Biochemist: The target is an FCD domain-containing protein from Corynebacterium argentoratense: MSKIYGLLAAEAAINKTQEDVDLIKSANIRFIEAPTGRSKQIADGEFHQSIFKAAASPALTDAVLFLEKRVSLSAPEHPWGGANVHEDLEARAASDHSRLVELIEKGDANTASNVAERDVLLDLEVIHRARIAAEIRPVKAD

The starting nanobody, numbered sequentially along its chain, is: QVQLVESGGGLVQAEGSLRLSCLVSGDVKGVVYMGWYRQAPGKQREFVARITITGSTRYADSVRGRFTISKDNSKKTLYLQMGSLQPEDTAVYYCRLVSSEDYWGQGTQVTVSS

Backbone model:
Amino acid sequence: MSKIYGLLAAEAAINKTQEDVDLIKSANIRFIEAPTGRSKQIADGEFHQSIFKAAASPALTDAVLFLEKRVSLSAPEHPWGGANVHEDLEARAASDHSRLVELIEKGDANTASNVAERDVLLDLEVIHRARIAAEIRPVKAD
Amino acid sequence: QVQLVESGGGLVQAEGSLRLSCLVSGDVKGVVYMGWYRQAPGKQREFVARITITGSTRYADSVRGRFTISKDNSKKTLYLQMGSLQPEDTAVYYCRLVSSEDYWGQGTQVTVSS
Repeated sequence: MSKIYGLLAAEAAINKTQEDVDLIKSANIRFIEAPTGRSKQIADGEFHQSIFKAAASPALTDAVLFLEKRVSLSAPEHPWGGANVHEDLEARAASDHSRLVELIEKGDANTASNVAERDVLLDLEVIHRARIAAEIRPVKAD
Repeated sequence: QVQLVESGGGLVQAEGSLRLSCLVSGDVKGVVYMGWYRQAPGKQREFVARITITGSTRYADSVRGRFTISKDNSKKTLYLQMGSLQPEDTAVYYCRLVSSEDYWGQGTQVTVSS
């Protein structure tokens, strides 16, 4: 999933129009300002969707959306902005989003890919912490 | 070359007040929010307060109602008004600016005597 997202961010940096950049910037502001909980989760998803639109790669977009659906089915809840979200993780996500906007606008495909991969890994860490906070004991094989 | 310079720390008696300032120098694009963190001796750095680009605020439970974060964009300055100070508030206080890059100040000492 992270590699496909990285490819989409690289394609966005290559293929973006000014309208695409403006939409990505607007989506980033909506993420920053969204209230905690479900609204923040929706704003995060809409930010990623704006990048997929700029990438103009329907096959890669379909692939990442398929994988995101499978990850979402395994998540206990939408973890953004709730009591379980560490303030540092939210700050790091906001920084990554703003960096990604800057890189896509500038056309730096390689760096945009790397930051996008980091952004997905951060989302998975947020889900992991929300799952642990919701449970008494993690289910792991030793 | 972005720099964050805190000031306003010092020694104060319990129930006293202090106002911290953080001056931002240099050009920063894409500011997401600014905030204050603190680190007491032997403890991890902890969140105190943050303010977004539109003025929305959030506070740690331990300071809610006693501390107020604000900013003055024309002066490029972040403030933390600290009231009803207790010995537990003793720490080095750090300014943080979150943008496409993550910036920290060097800190200012606040010491609250009983």

Structural biologist: Every structure and change in binding here is computed, and none is confirmed by measurement.

Biochemist: Is a candidate with Val98Trp and Ser99His in CDR3 a stronger binder than the starting nanobody?

Structural biologist: No, it is predicted to be far weaker, so the start remains the working design. Val98 rests against the target's helical Ala91 and Ser95, and Ser99 makes a backbone hydrogen bond with that serine. The candidate cannot be placed reliably, perhaps because the rings crowd the helix.

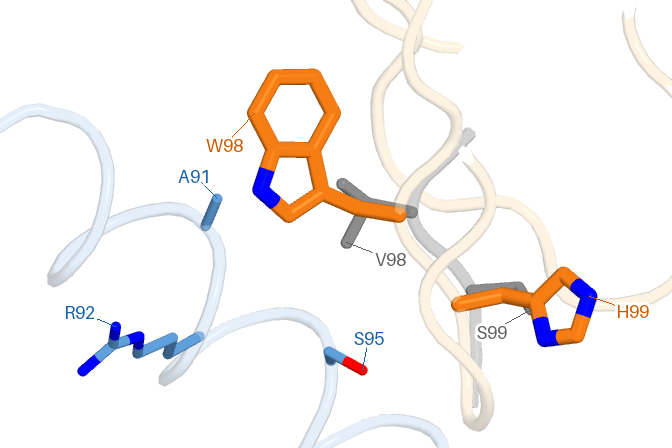
Val98Trp and Ser99His near target Ala91, Arg92 and Ser95, with old side chains gray, new ones orange and target residues blue. Dashes in these pictures mark polar contacts in a single prediction; the text goes by what most predictions agree on, which may be fewer bonds.

Biochemist: Would Tyr33Val in CDR1 with Arg96Val in CDR3 bind more weakly or more strongly?

Structural biologist: Much more weakly, the prediction says. The substitutions remove a ring that touches target Ala91 and a salt bridge to target Asp88. No dependable pose emerges, but valine offers neither tyrosine's reach nor arginine's charge, so either loss could matter.

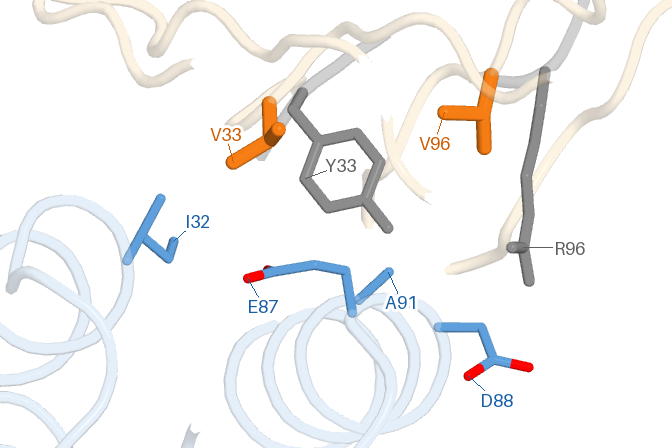
Tyr33Val and Arg96Val with target Ile32, Glu87, Asp88 and Ala91.

Biochemist: Do Val98Ile and Ser99Leu strengthen or weaken the complex?

Structural biologist: They are predicted to weaken it. The original contacts with target Ala91 and Ser95 give way to an uncertain placement. Isoleucine is only slightly larger than valine, so space may be tight, though the leucine could equally be responsible.

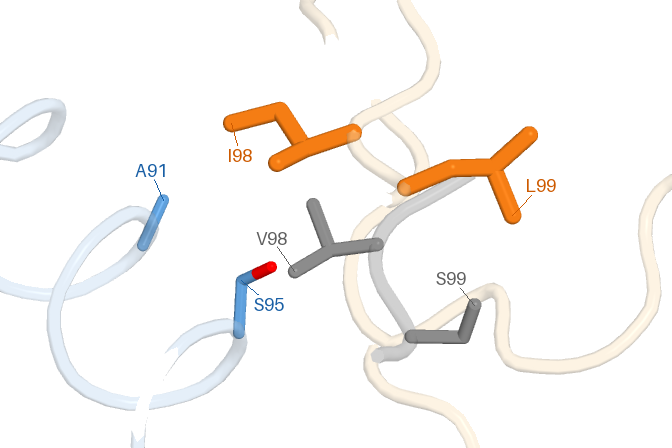
Val98Ile and Ser99Leu beside target Ala91 and Ser95.

Biochemist: Does Ile53His in CDR2, together with Val98Ser, weaken or strengthen the association?

Structural biologist: It weakens the modelled association, and the new contacts are unclear. Ile53 only grazes target Glu33, whereas Val98 sits against target Ala91 and Ser95. I suspect a small polar serine replaces that nonpolar contact poorly, but cannot exclude the histidine.

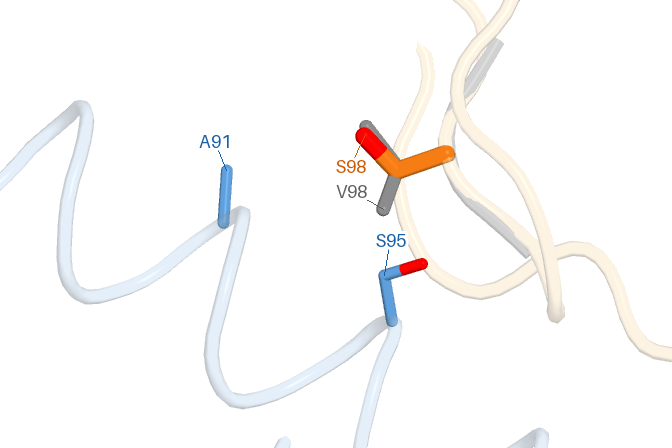
Val98Ser beside target Ala91 and Ser95.

Biochemist: Is the candidate with Ile53Lys and Thr54Pro a stronger binder?

Structural biologist: No, it is predicted to be equivalent, and the working design stays. Lys53 finds no lasting partner, despite the target's acidic Glu33 nearby. Pro54 still touches that glutamate but, lacking a hydroxyl and a backbone NH, loses threonine's hydrogen bonds to it. The binder's Ser56 gains a hydrogen bond there, which may compensate.

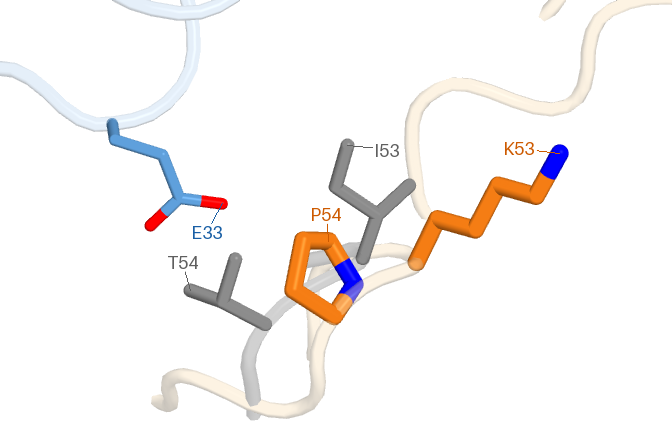
Ile53Lys and Thr54Pro around target Glu33.

Biochemist: Would Gly30Tyr and Tyr33Trp, both in CDR1, make binding weaker or stronger?

Structural biologist: Stronger, by prediction, and this becomes the working design. Gly30 only brushes target Ser98, while Tyr30 lies against target Val101 and Glu102 and hydrogen bonds to Glu105. Trp33 keeps the contact with target Ala91 and extends to Glu90. The binder's Arg50 also gains a salt bridge to target Glu90, and its Ser56 a hydrogen bond to target Glu33. The larger rings plausibly help by covering more helix surface, though their contributions cannot be separated.

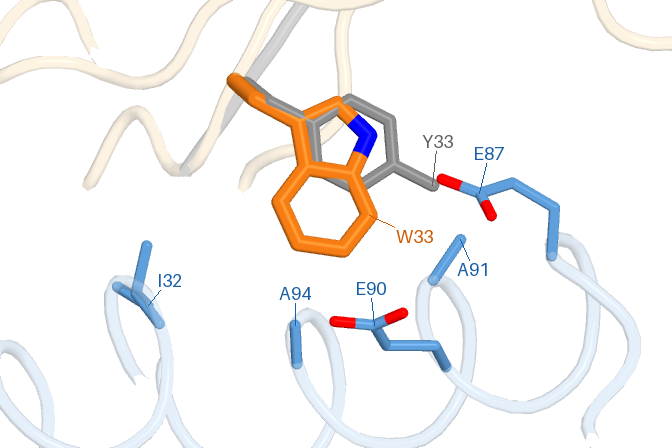
Tyr33Trp among target Ile32, Glu87, Glu90, Ala91 and Ala94.

Biochemist: Does pairing Tyr30Asn with Ser100Pro in CDR3 strengthen or weaken the complex?

Structural biologist: Neither, as computed, so both are left behind. Asn30 gives up the tyrosine's contacts and just skims target Glu102. Pro100 stays against target Ser98 and Arg99, trading a hydrogen bond to Glu102 for a backbone one to Ser95, while the binder's Arg58 settles against target Glu87. These gains may offset the losses.

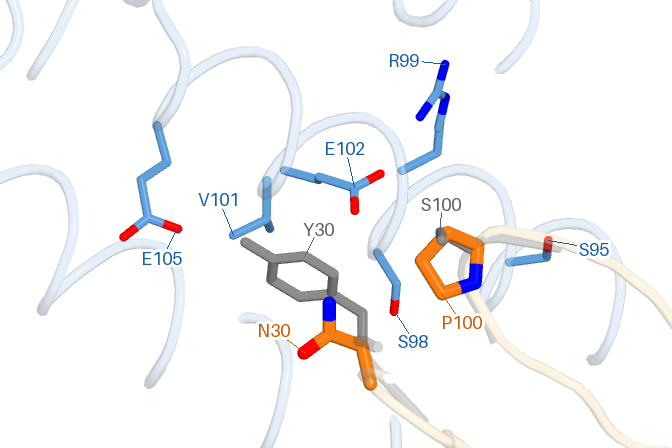
Tyr30Asn and Ser100Pro with target Ser95, Ser98, Arg99, Val101, Glu102 and Glu105.

Biochemist: Do Arg50Trp in CDR2 and Ser99Arg weaken or strengthen the association?

Structural biologist: They weaken it sharply in the prediction, leaving no trustworthy pose. Tryptophan cannot replace Arg50's salt bridges to target Glu87 and Glu90. A long arginine might also disturb the backbone hydrogen bond between binder position 99 and target Ser95.

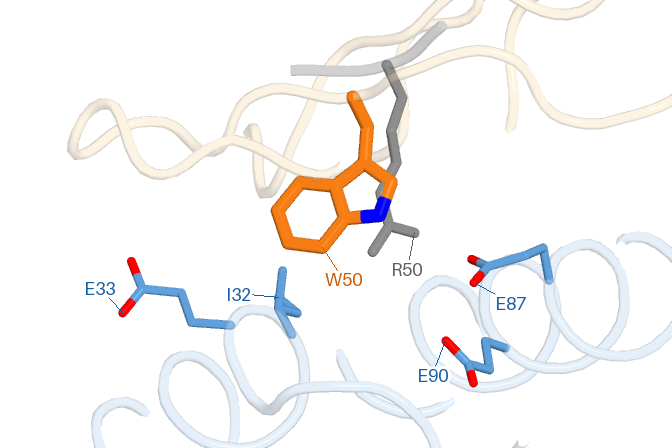
Arg50Trp near target Ile32, Glu33, Glu87 and Glu90.

Biochemist: Would a candidate with Thr54Tyr and Ser100Asp bind more weakly or more strongly?

Structural biologist: Far more weakly is the expectation. Thr54 hydrogen bonds to target Glu33, and Ser100 to target Glu102. The new arrangement is uncertain, but tyrosine may be too long for the first site, and aspartate may be repelled by the glutamate at the second.

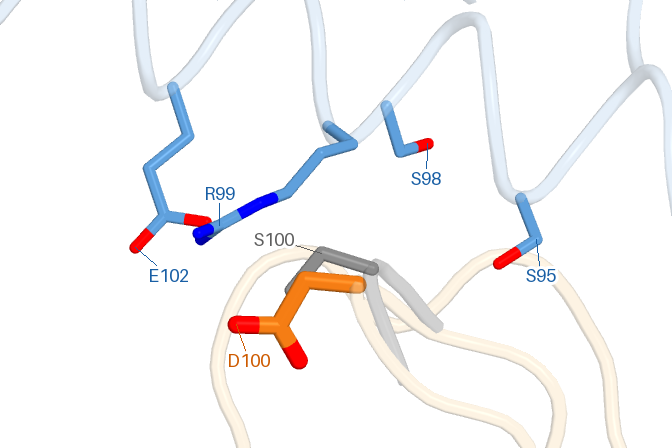
Ser100Asp, with the candidate laid onto the earlier design's pose, near target Ser95, Ser98, Arg99 and Glu102.

Biochemist: Do Trp33Arg and, in CDR2, Thr52Arg give a stronger binder?

Structural biologist: No, predicted binding is much weaker, with no settled placement. Trp33 covers target Glu90 and Ala91, while Thr52 fits against target Ile32 and hydrogen bonds to Glu33. Arginines might seem suited to these acidic surroundings, but charge apparently cannot make up for the lost fit.

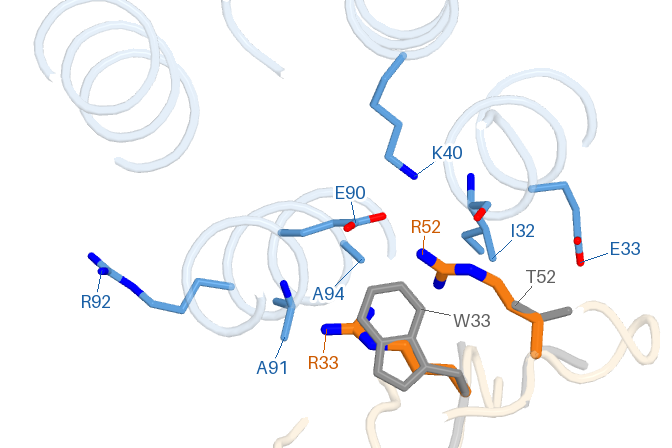
Trp33Arg and Thr52Arg, overlaid on the earlier design's pose, near target Ile32, Glu33, Lys40, Glu90 and Ala91.

Biochemist: Do Lys29Ser and Val32Ala in CDR1 strengthen or weaken the complex?

Structural biologist: They strengthen the modelled complex greatly, and both enter the working design. Lys29 has no stable partner, and Ser29 only grazes target Glu102. Ala32 keeps valine's contact with target Ile32 but loses Ala94, which the binder's Val98 now reaches. Tyr30 also gains contact with target Ser98, including a backbone hydrogen bond. Smaller side chains may let the loops sit closer, though neither substitution is tested alone.

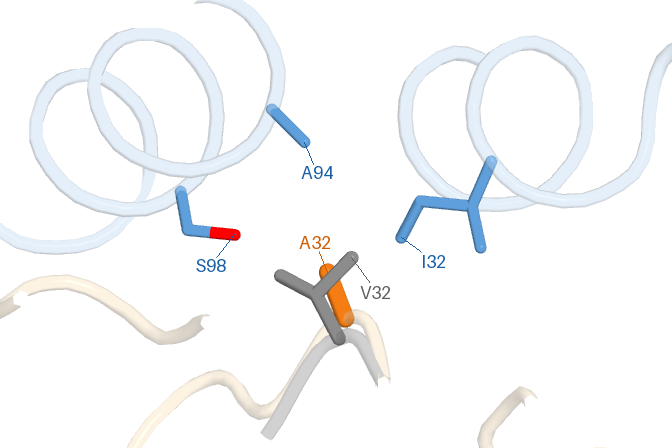
Val32Ala with target Ile32, Ala94 and Ser98.

Biochemist: Do Ile53Val and Ser56Gly in CDR2 weaken or strengthen the association?

Structural biologist: They are predicted to do neither, so the working design is unchanged. Valine, like isoleucine, only brushes target Ile29 and Glu33. Glycine loses the serine's hydrogen bond to that glutamate, which suggests the bond is dispensable.

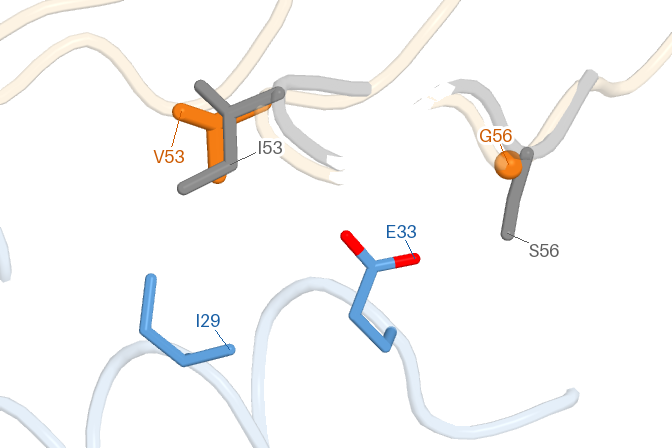
Ile53Val and Ser56Gly beside target Ile29 and Glu33.

Biochemist: Is a candidate combining Ile53Val with Glu101Gly in CDR3 a stronger binder?

Structural biologist: Yes, stronger as computed, and it becomes the working design. Val53 adds a faint touch on target Ile32. Glu101 makes only glancing contact with target Ser95 and Arg99, and glycine retains just the former. Elsewhere, Tyr30 reaches target Lys25. Since Ile53Val brings no gain alongside Ser56Gly, Glu101Gly is the likelier cause, but its own contacts do not explain why.

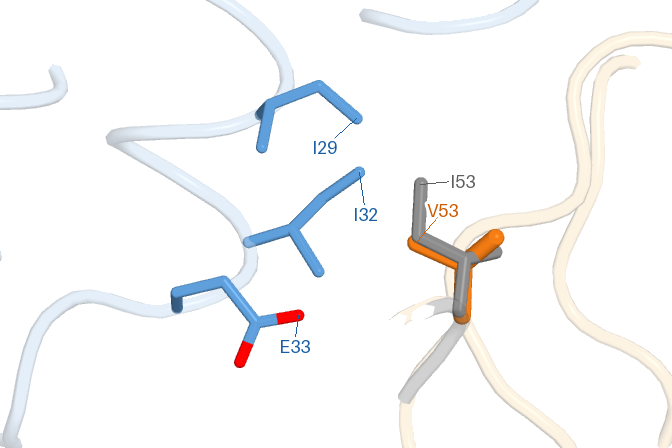
Ile53Val near target Ile29, Ile32 and Glu33.

Biochemist: Would Ser56Gly with Ser99Ala bind more weakly or more strongly?

Structural biologist: Probably neither; the predictions are roughly equal, and the pair is not kept. Ala99 preserves the backbone hydrogen bond to target Ser95, which needs no hydroxyl on the binder's side. Gly56 loses the bond to target Glu33, Ser100 loses its bond to target Glu102, and Trp33 leaves target Ile32, all at little apparent cost.

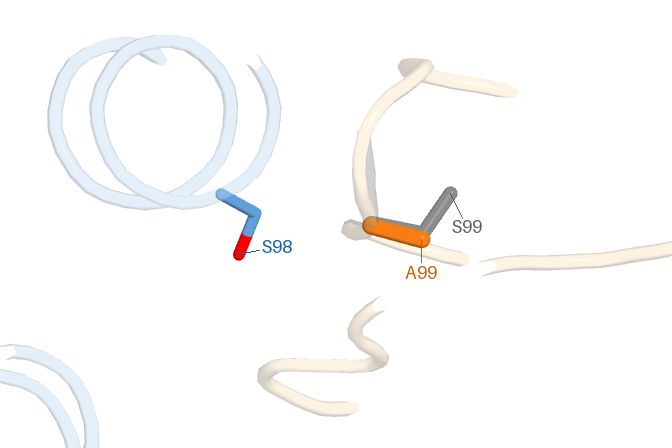
Ser99Ala with target Ser98.

Biochemist: Do Ala32Leu and Val98Ala strengthen or weaken the complex?

Structural biologist: They are expected to weaken it severely, and the pose becomes unreliable. Ala32 touches target Ile32, while Val98 lies across target Ala91, Ala94 and Ser95. Leucine may overfill a site that accepts alanine or valine, and trimming Val98 may leave a gap.

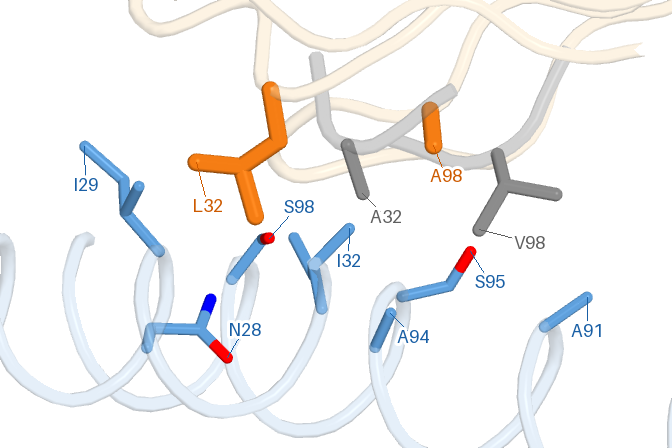
Ala32Leu and Val98Ala among target Ile32, Ala91, Ala94 and Ser95.

Biochemist: Which design comes out best overall?

Structural biologist: The one carrying Lys29Ser, Gly30Tyr, Val32Ala, Tyr33Trp, Ile53Val and Glu101Gly, predicted to bind far better than the start: QVQLVESGGGLVQAEGSLRLSCLVSGDVSYVAWMGWYRQAPGKQREFVARITVTGSTRYADSVRGRFTISKDNSKKTLYLQMGSLQPEDTAVYYCRLVSSGDYWGQGTQVTVSS

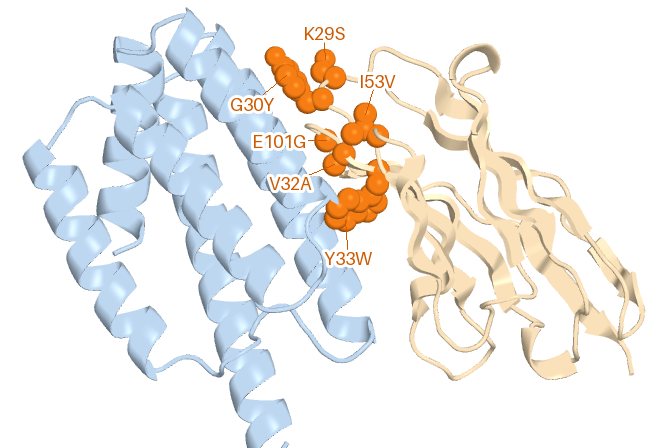
The whole final complex, with the target pale blue, the binder pale orange and side chains that differ from the start as orange spheres.

Biochemist: What does this target want from a binder?

Structural biologist: The predictions favor aromatic rings around a small residue in CDR1: Tyr30 along target Ser98, Val101 and Glu102, Ala32 against target Ile32, and Trp33 over target Ile32, Glu90, Ala91 and Ala94. In CDR2, they favor the short hydroxyl side chains of Thr52 and Thr54 at target Glu33. The binder's Arg50, Arg58 and Arg96 pair with the target's acidic Glu87, Asp88 and Glu90 patch, which framework Phe47 also touches. In CDR3, they favor a valine at 98 against the helix and compact, uncharged residues from 99 to 101.

Because substitutions come in pairs, the warnings are inferences. The predictions disfavor bulk at binder positions 32, 52, 54 and 99, resizing Val98, an acid at 100, losing the ring at 33, and removing Arg50 or Arg96.